Designing a minibinder against a DUF2383 domain-containing protein

The target is a DUF2383 domain-containing protein from Cytophagales.

Target sequence: MEAKATQALVNELIETLKDGQKGYAEAMTDVEDAQLKDTFKKYAAQRASYITELEDQMFKLDLKPDEESSITGTVHRAWINLKGALTSKDNKSILSECERGEDYAKTAYQTALKAQDLPGTLKTVIEKQYQGVQEAHNNIRAMRDSAK

Starting binder: SDDDDSEVEGVDIENLDALLARFPDLARARQRAKDAIDSGDEEAIRRAYRELYNTFKRIMVKYKNRQKRKHGLTSYQIEMFDIDMDHYDPDNQ

Backbone model:
Amino acid sequence: MEAKATQALVNELIETLKDGQKGYAEAMTDVEDAQLKDTFKKYAAQRASYITELEDQMFKLDLKPDEESSITGTVHRAWINLKGALTSKDNKSILSECERGEDYAKTAYQTALKAQDLPGTLKTVIEKQYQGVQEAHNNIRAMRDSAK
Amino acid sequence: SDDDDSEVEGVDIENLDALLARFPDLARARQRAKDAIDSGDEEAIRRAYRELYNTFKRIMVKYKNRQKRKHGLTSYQIEMFDIDMDHYDPDNQ
């Protein structure tokens, strides 16, 4: 895989993680339940930690961070904006949006891991983060299914 | 048509007001979704979300094609776009 393609892939994962971090921060504000607030705070912190790990990998690989929005991230945010105000603010609805955000992140990781010839240390980091994203997705889904 | 992507030139698609102003059919679809939700008519809601998704997808395909032509896109970026469009499909949610 060319360095430019690797750089774009990692920057898109970082953008996905930043969107997820923001999403959890907003969800934390929208709910009153202390357990939900703590869960959303935990997953926002998880996203921040994953961003740092990927930035460290980029530094080690002499890849450049890119603050410019990706096409995928831009389209994702456009869809979220389009759906804004159409979504309810009850706990189950908020958890459903979080689950969709986790599914988006899970898909980004799955697609990244299909890439040929990822540098071995970067691939290992992405695989570990993918496992954590899957666990977060499953937990959020379980909480949604238990919510009224 | 999907081949003519000049419609999306210069549009900040993350700016909702700009997007809706450029694409009145998208604005109408969004308004119908709002009206359907307010009515509580489940069939109307389903139809409105379908129209909203279909209209959004047509516009974003044009946006993607323009970005590919102007800047190029990696295989990862193209695959992610396709997967994301499928995830927005109301039948997949």

All structures and outcomes here are predicted by a model, and none has been measured.

Q: Binder Ile83, in helix 4, rests against target Thr107. What does Ile83Met do?

A: The variant ranks about level with the starting design and is not kept. Methionine also meets Thr107, so either nonpolar side chain seems adequate.

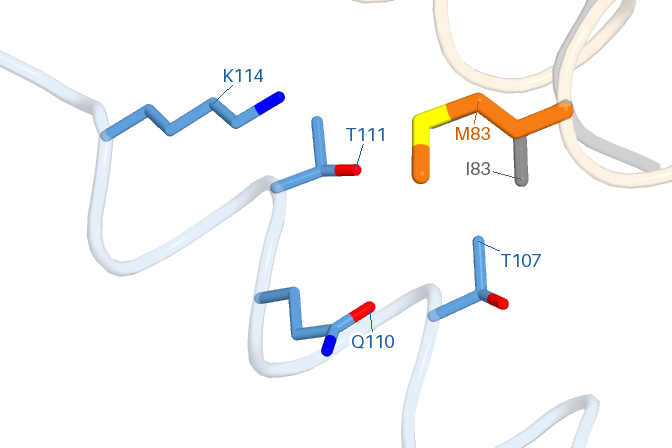
Ile83Met near target Thr107 and Thr111, with the old side chain gray, the new one orange and target residues blue. Only one of the repeated predictions is pictured each time, with dashes for its possible hydrogen bonds; the description keeps to bonds found in a majority of the models.

Q: Binder loop residue Glu14 forms a salt bridge with target Arg77, a hydrogen bond to Thr74 and a backbone hydrogen bond to Asn81. How does Glu14His fare?

A: It is predicted to weaken binding and is dropped. Histidine preserves the hydrogen bonds but loses Arg77, probably because it has no negative charge to pair with the arginine.

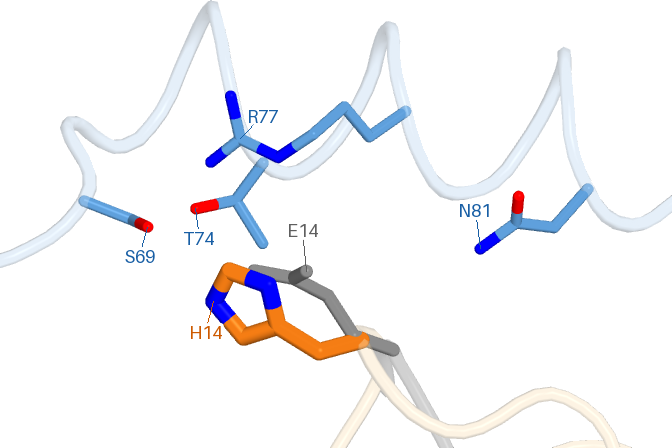
Glu14His beside target Thr74, Arg77 and Asn81.

Q: Leu73, in a binder loop, touches target Ile71. What follows from Leu73Ile?

A: The calculation has no clear preference, so leucine stays. Isoleucine also touches Ile71, suggesting that this hydrophobic contact tolerates different branching.

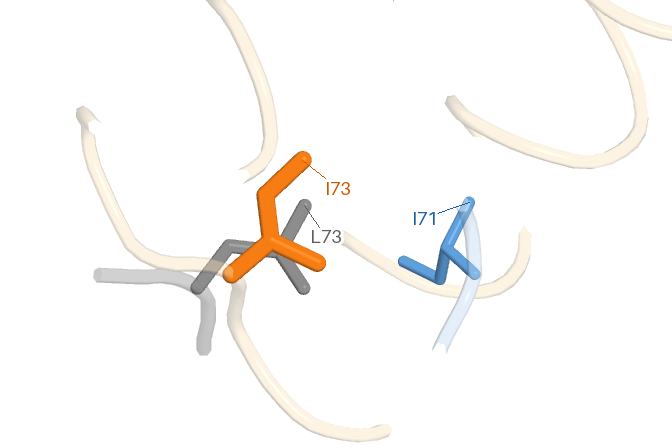
Leu73Ile beside target Ile71.

Q: Binder Met60, in helix 3, lies against target Val75. What happens with Met60Pro?

A: By the model, this variant is far less likely to bind, and it is discarded. It cannot be placed reliably on the target. Proline lacks a backbone amide hydrogen and probably disrupts the helix, besides removing methionine's long nonpolar side chain.

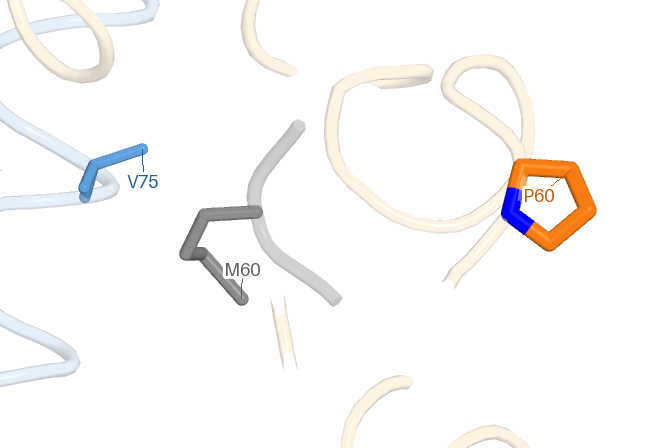
Met60Pro near target Val75, with the variant overlaid on the earlier design's pose.

Q: Binder Tyr76, in helix 4, contacts target Glu12, Thr111 and Ala112 and hydrogen-bonds to the Ala108 backbone. What does Tyr76Trp do?

A: The ranking hardly moves, and tyrosine stays. Tryptophan sits against target Leu9 and Glu12 without that hydrogen bond, which therefore appears dispensable.

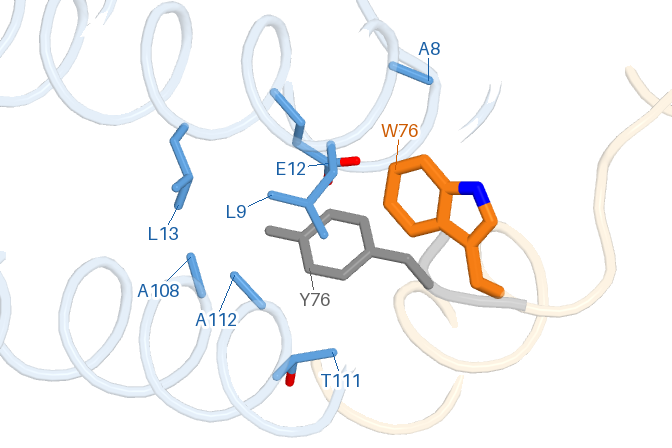
Tyr76Trp among target Leu9, Glu12, Ala108 and Thr111.

Q: What if the same tyrosine, with its contacts around target Glu12 and Ala108, is replaced in Tyr76Lys?

A: This too is computed to be roughly neutral and is not adopted. Lysine only grazes target Leu9 and Thr111, suggesting that the ring contributes less than its broad contact would imply.

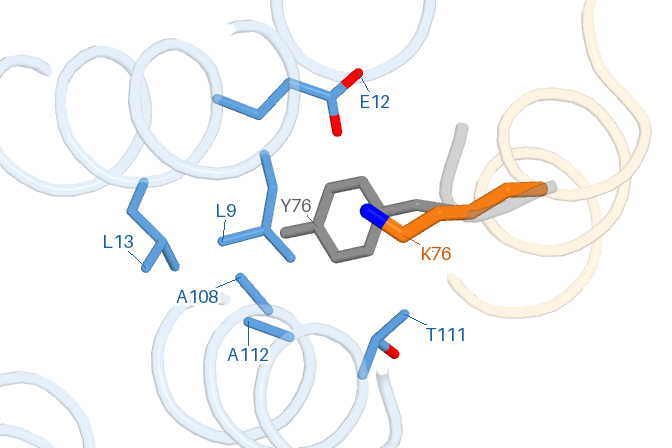
Tyr76Lys among target Leu9, Glu12 and Thr111.

Q: Binder Glu14 pairs with target Arg77 and bonds to Thr74 and Asn81. How does Glu14Thr compare?

A: It ranks lower, so glutamate remains. Threonine still touches Thr74 and keeps the backbone bond to Asn81, but loses the Thr74 hydrogen bond and the salt bridge. Elsewhere, binder Asp84 gains a hydrogen bond to target Tyr104. Both histidine and threonine give up Arg77, making that the likeliest shared cause.

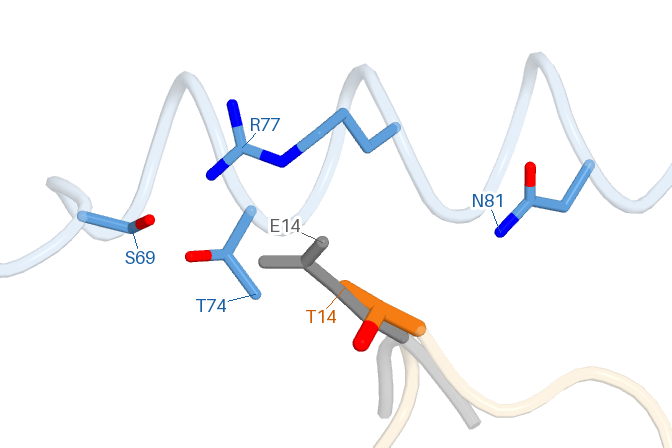
Glu14Thr beside target Thr74, Arg77 and Asn81.

Q: Binder Glu79, in helix 4, touches target Thr111 and forms a salt bridge with Lys114. What comes of Glu79Gln?

A: Predicted binding is about the same, and the substitution is not kept. Glutamine loses the bridge and only brushes Thr111, while binder Ile83 reaches target Thr111 and binder Asp84 hydrogen-bonds to target Tyr104. This charge pair may matter little, or the new contacts may offset its loss.

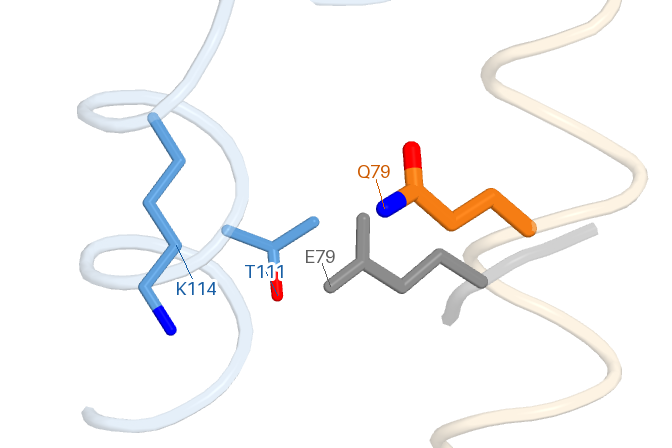
Glu79Gln beside target Thr111 and Lys114.

Q: Binder Tyr88, in helix 4, hydrogen-bonds to target His76 and leans on Trp79. What is the effect of Tyr88Trp?

A: The variant is neither favored nor disfavored, so tyrosine stays. The larger ring contacts target His76, Trp79 and Arg100 but loses the hydrogen bond. Binder Asp84 now bonds to His76, and binder Leu52 and Tyr53 reach Trp79, so gains and losses may balance.

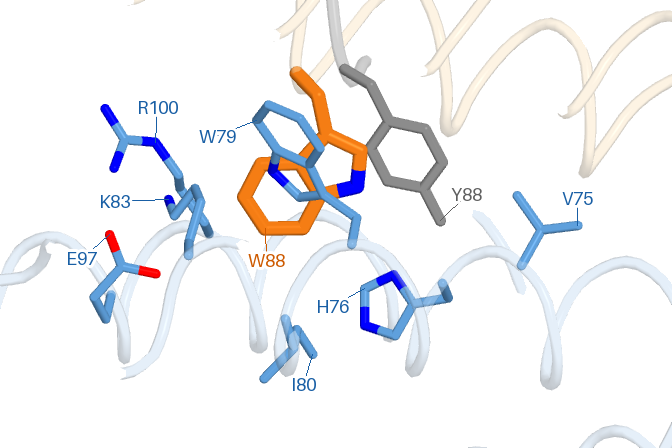
Tyr88Trp among target His76, Trp79 and Arg100.

Q: Binder Met80, in helix 4, sits among target Thr72, Thr107, Ala108 and Thr111. What does Met80Phe do?

A: It ranks about the same and is set aside. The rigid ring keeps only Thr111. Among other shifts, binder Phe81 moves from target Val75 to Glu12 and Thr72, while binder Lys64 reaches Val75. The interface seems to absorb the substitution by rearranging.

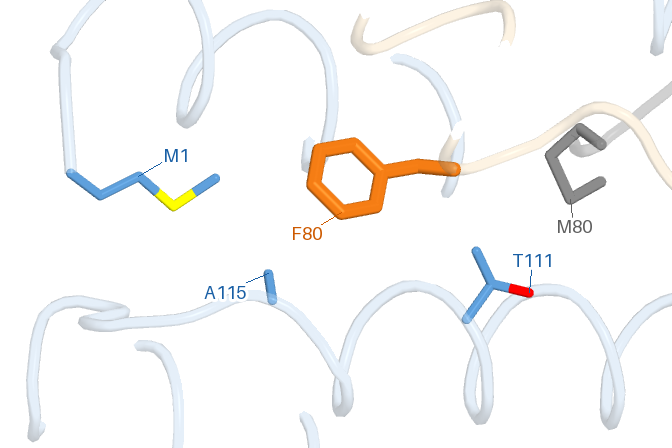
Met80Phe near target Met1, Thr111 and Ala115, with the old binder overlaid on the new pose.

Q: Binder His87, in helix 4, rests on target Thr107. How does His87Asn fare?

A: The calculation favors it, and it becomes the best design so far. The smaller, polar asparagine only skims target Asp103 and Thr107. Binder Arg30 gains contact with target Leu86 and binder Gln77 with target Ile71, while binder Met80 loses target Thr111. The local contacts do not explain the gain.

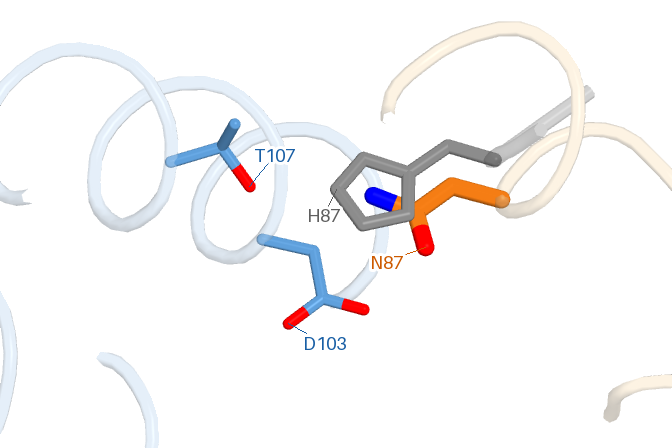
His87Asn beside target Asp103 and Thr107.

Q: With Asn87 carried forward, binder Tyr88 still bonds to target His76 and touches Trp79. What happens with Tyr88Ile?

A: The variant is about as likely to bind, by the model, and is not kept. Isoleucine retains Trp79 without the His76 bond, suggesting that bond is not essential. Binder Ala33 and Gln77 gain contacts with target Leu86 and Thr72, respectively, while binder Tyr76 loses its bond to target Ala108.

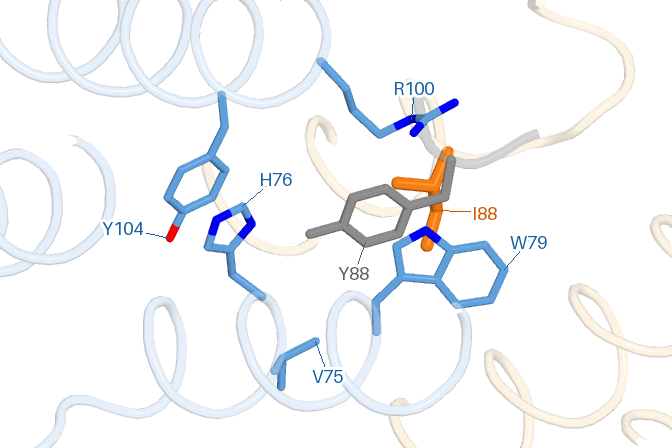
Tyr88Ile near target His76 and Trp79.

Q: Binder Tyr49, in helix 3, makes only glancing contact with target Leu86. What follows from Tyr49Met?

A: It is computed to be unfavorable and is dropped. Methionine lightly brushes target Lys83 and Leu86, and binder Met80 trades target Tyr104 for Thr111. These small changes offer no clear explanation.

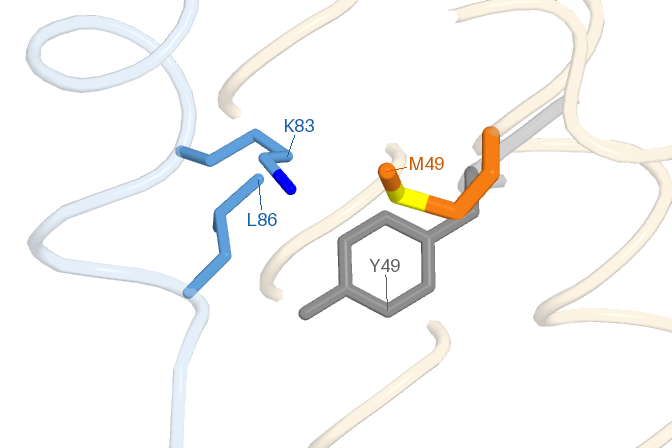
Tyr49Met beside target Lys83 and Leu86.

Q: What does Tyr88Leu do where the binder's tyrosine meets target His76 and Trp79?

A: It ranks lower than the best design so far and is discarded. Like isoleucine, leucine keeps Trp79, and the bonds to target His76 and Ala108 disappear, so those losses alone cannot explain the result. Here binder Ile13 also leaves target Val75 and binder Gln77 leaves target Ile71, hinting that leucine's shape alters the wider fit.

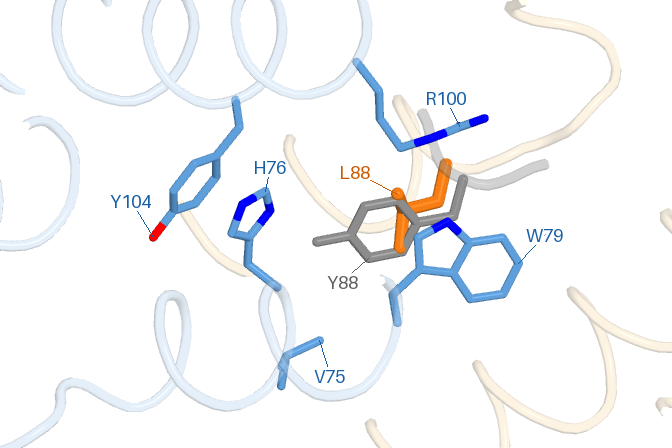
Tyr88Leu near target Val75, His76 and Trp79.

Q: Binder Phe56, in helix 3, nestles among target Val75, Ala78, Trp79 and Leu82. How does Phe56Leu compare?

A: It is predicted to weaken binding greatly, so phenylalanine stays. Leucine reaches Trp79 and Leu82 but not Val75 or Ala78. Although still hydrophobic, it is probably too small to cover this nonpolar patch, and new contacts from binder Tyr53 and Asp84 do not compensate.

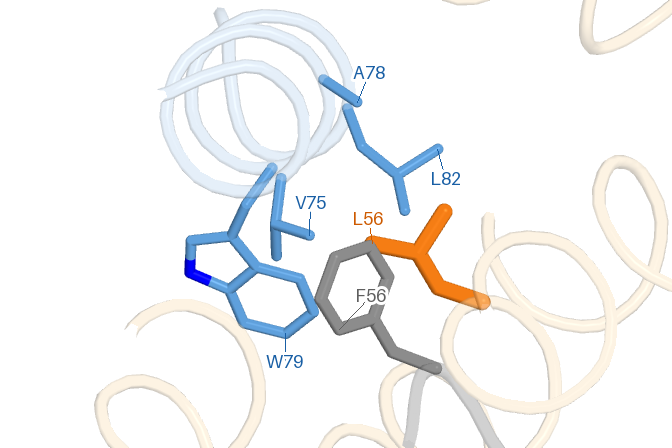
Phe56Leu among target Val75, Ala78, Trp79 and Leu82.

Q: Binder Asp84, in helix 4, touches target Tyr104. What comes of Asp84Arg?

A: The variant ranks higher, and Arg84 joins Asn87 in the best design so far. Arginine keeps Tyr104 and also lies against target His76, hydrogen-bonding to it. Its longer reach plausibly helps it span these aromatic residues. Elsewhere, binder Tyr49 gains a hydrogen bond to the target's Leu86 backbone, while the losses include the salt bridge from binder Glu79 to target Lys114.

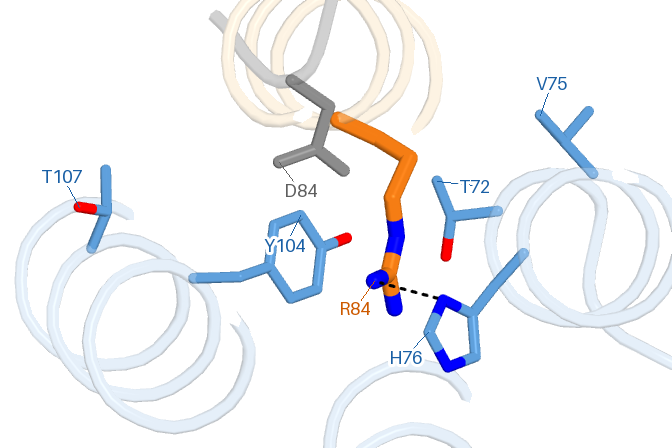
Asp84Arg near target His76 and Tyr104.

Q: Binder Phe81, in helix 4, lies on target Val75. What is the effect of Phe81Met?

A: The calculation disfavors it, and it is not kept. Methionine touches target Ile71 and Thr72 as well as Val75, and binder Ile13 regains Val75. Wider contact does not account for the decline; perhaps a rigid ring fits here better than a flexible chain.

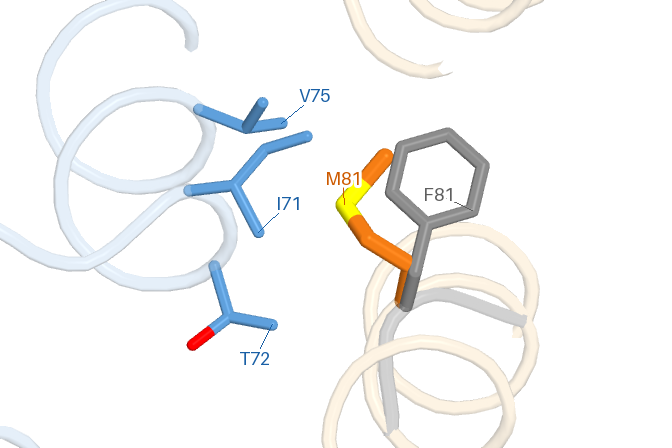
Phe81Met beside target Ile71, Thr72 and Val75.

Q: Binder Leu26, in helix 2, meets target Leu82. What happens with Leu26Phe?

A: The variant ranks far lower and is dropped. The binder adopts a different pose, with phenylalanine against target Val75. The bulkier ring probably cannot fit the original arrangement around Leu82.

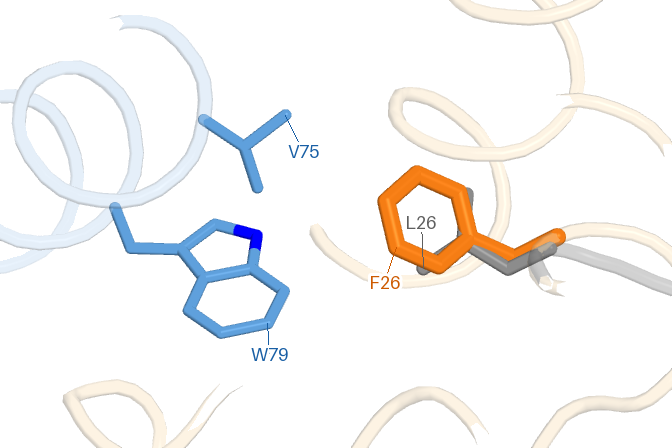
Leu26Phe near target Val75 and Trp79, with the old binder overlaid on the new pose.

The best design overall carries His87Asn and Asp84Arg. By the model, it is far more likely to bind than the starting design, and its interface is predicted with confidence.

Final binder: SDDDDSEVEGVDIENLDALLARFPDLARARQRAKDAIDSGDEEAIRRAYRELYNTFKRIMVKYKNRQKRKHGLTSYQIEMFDIRMDNYDPDNQ

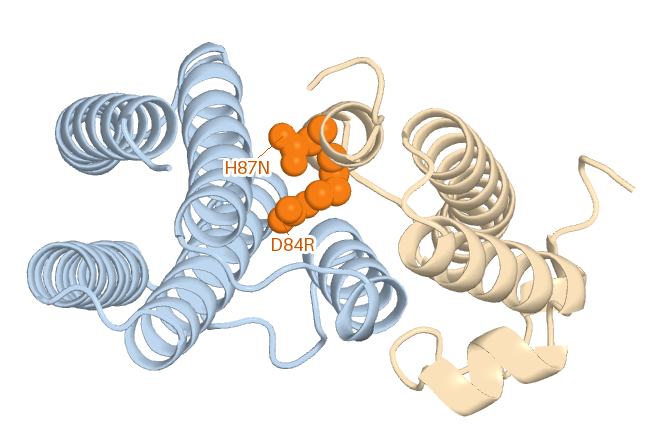
The final complex, with the target pale blue, the binder pale orange and the His87Asn and Asp84Arg side chains as orange spheres.

The predictions favor a binder that closely covers the target's nonpolar helical face from Ile71 to Leu86. On the binder, that means phenylalanine at 56 and 81, leucine at 26 and methionine at 60. Around this core they favor a negative charge at binder position 14 for target Arg77, tyrosine at 49 near target Leu86, and a long arginine at 84 across target His76 and Tyr104. At binder position 87 they prefer a small polar asparagine, which in the final design hydrogen-bonds to the target's Arg100 backbone.

Binder positions 73, 76, 79, 80 and 83 tolerate the substitutions tried, while 88 accepts tryptophan or isoleucine but is predicted to suffer with leucine. The calculations weigh most heavily against proline at 60, a smaller side chain at 56 and a bulkier one at 26.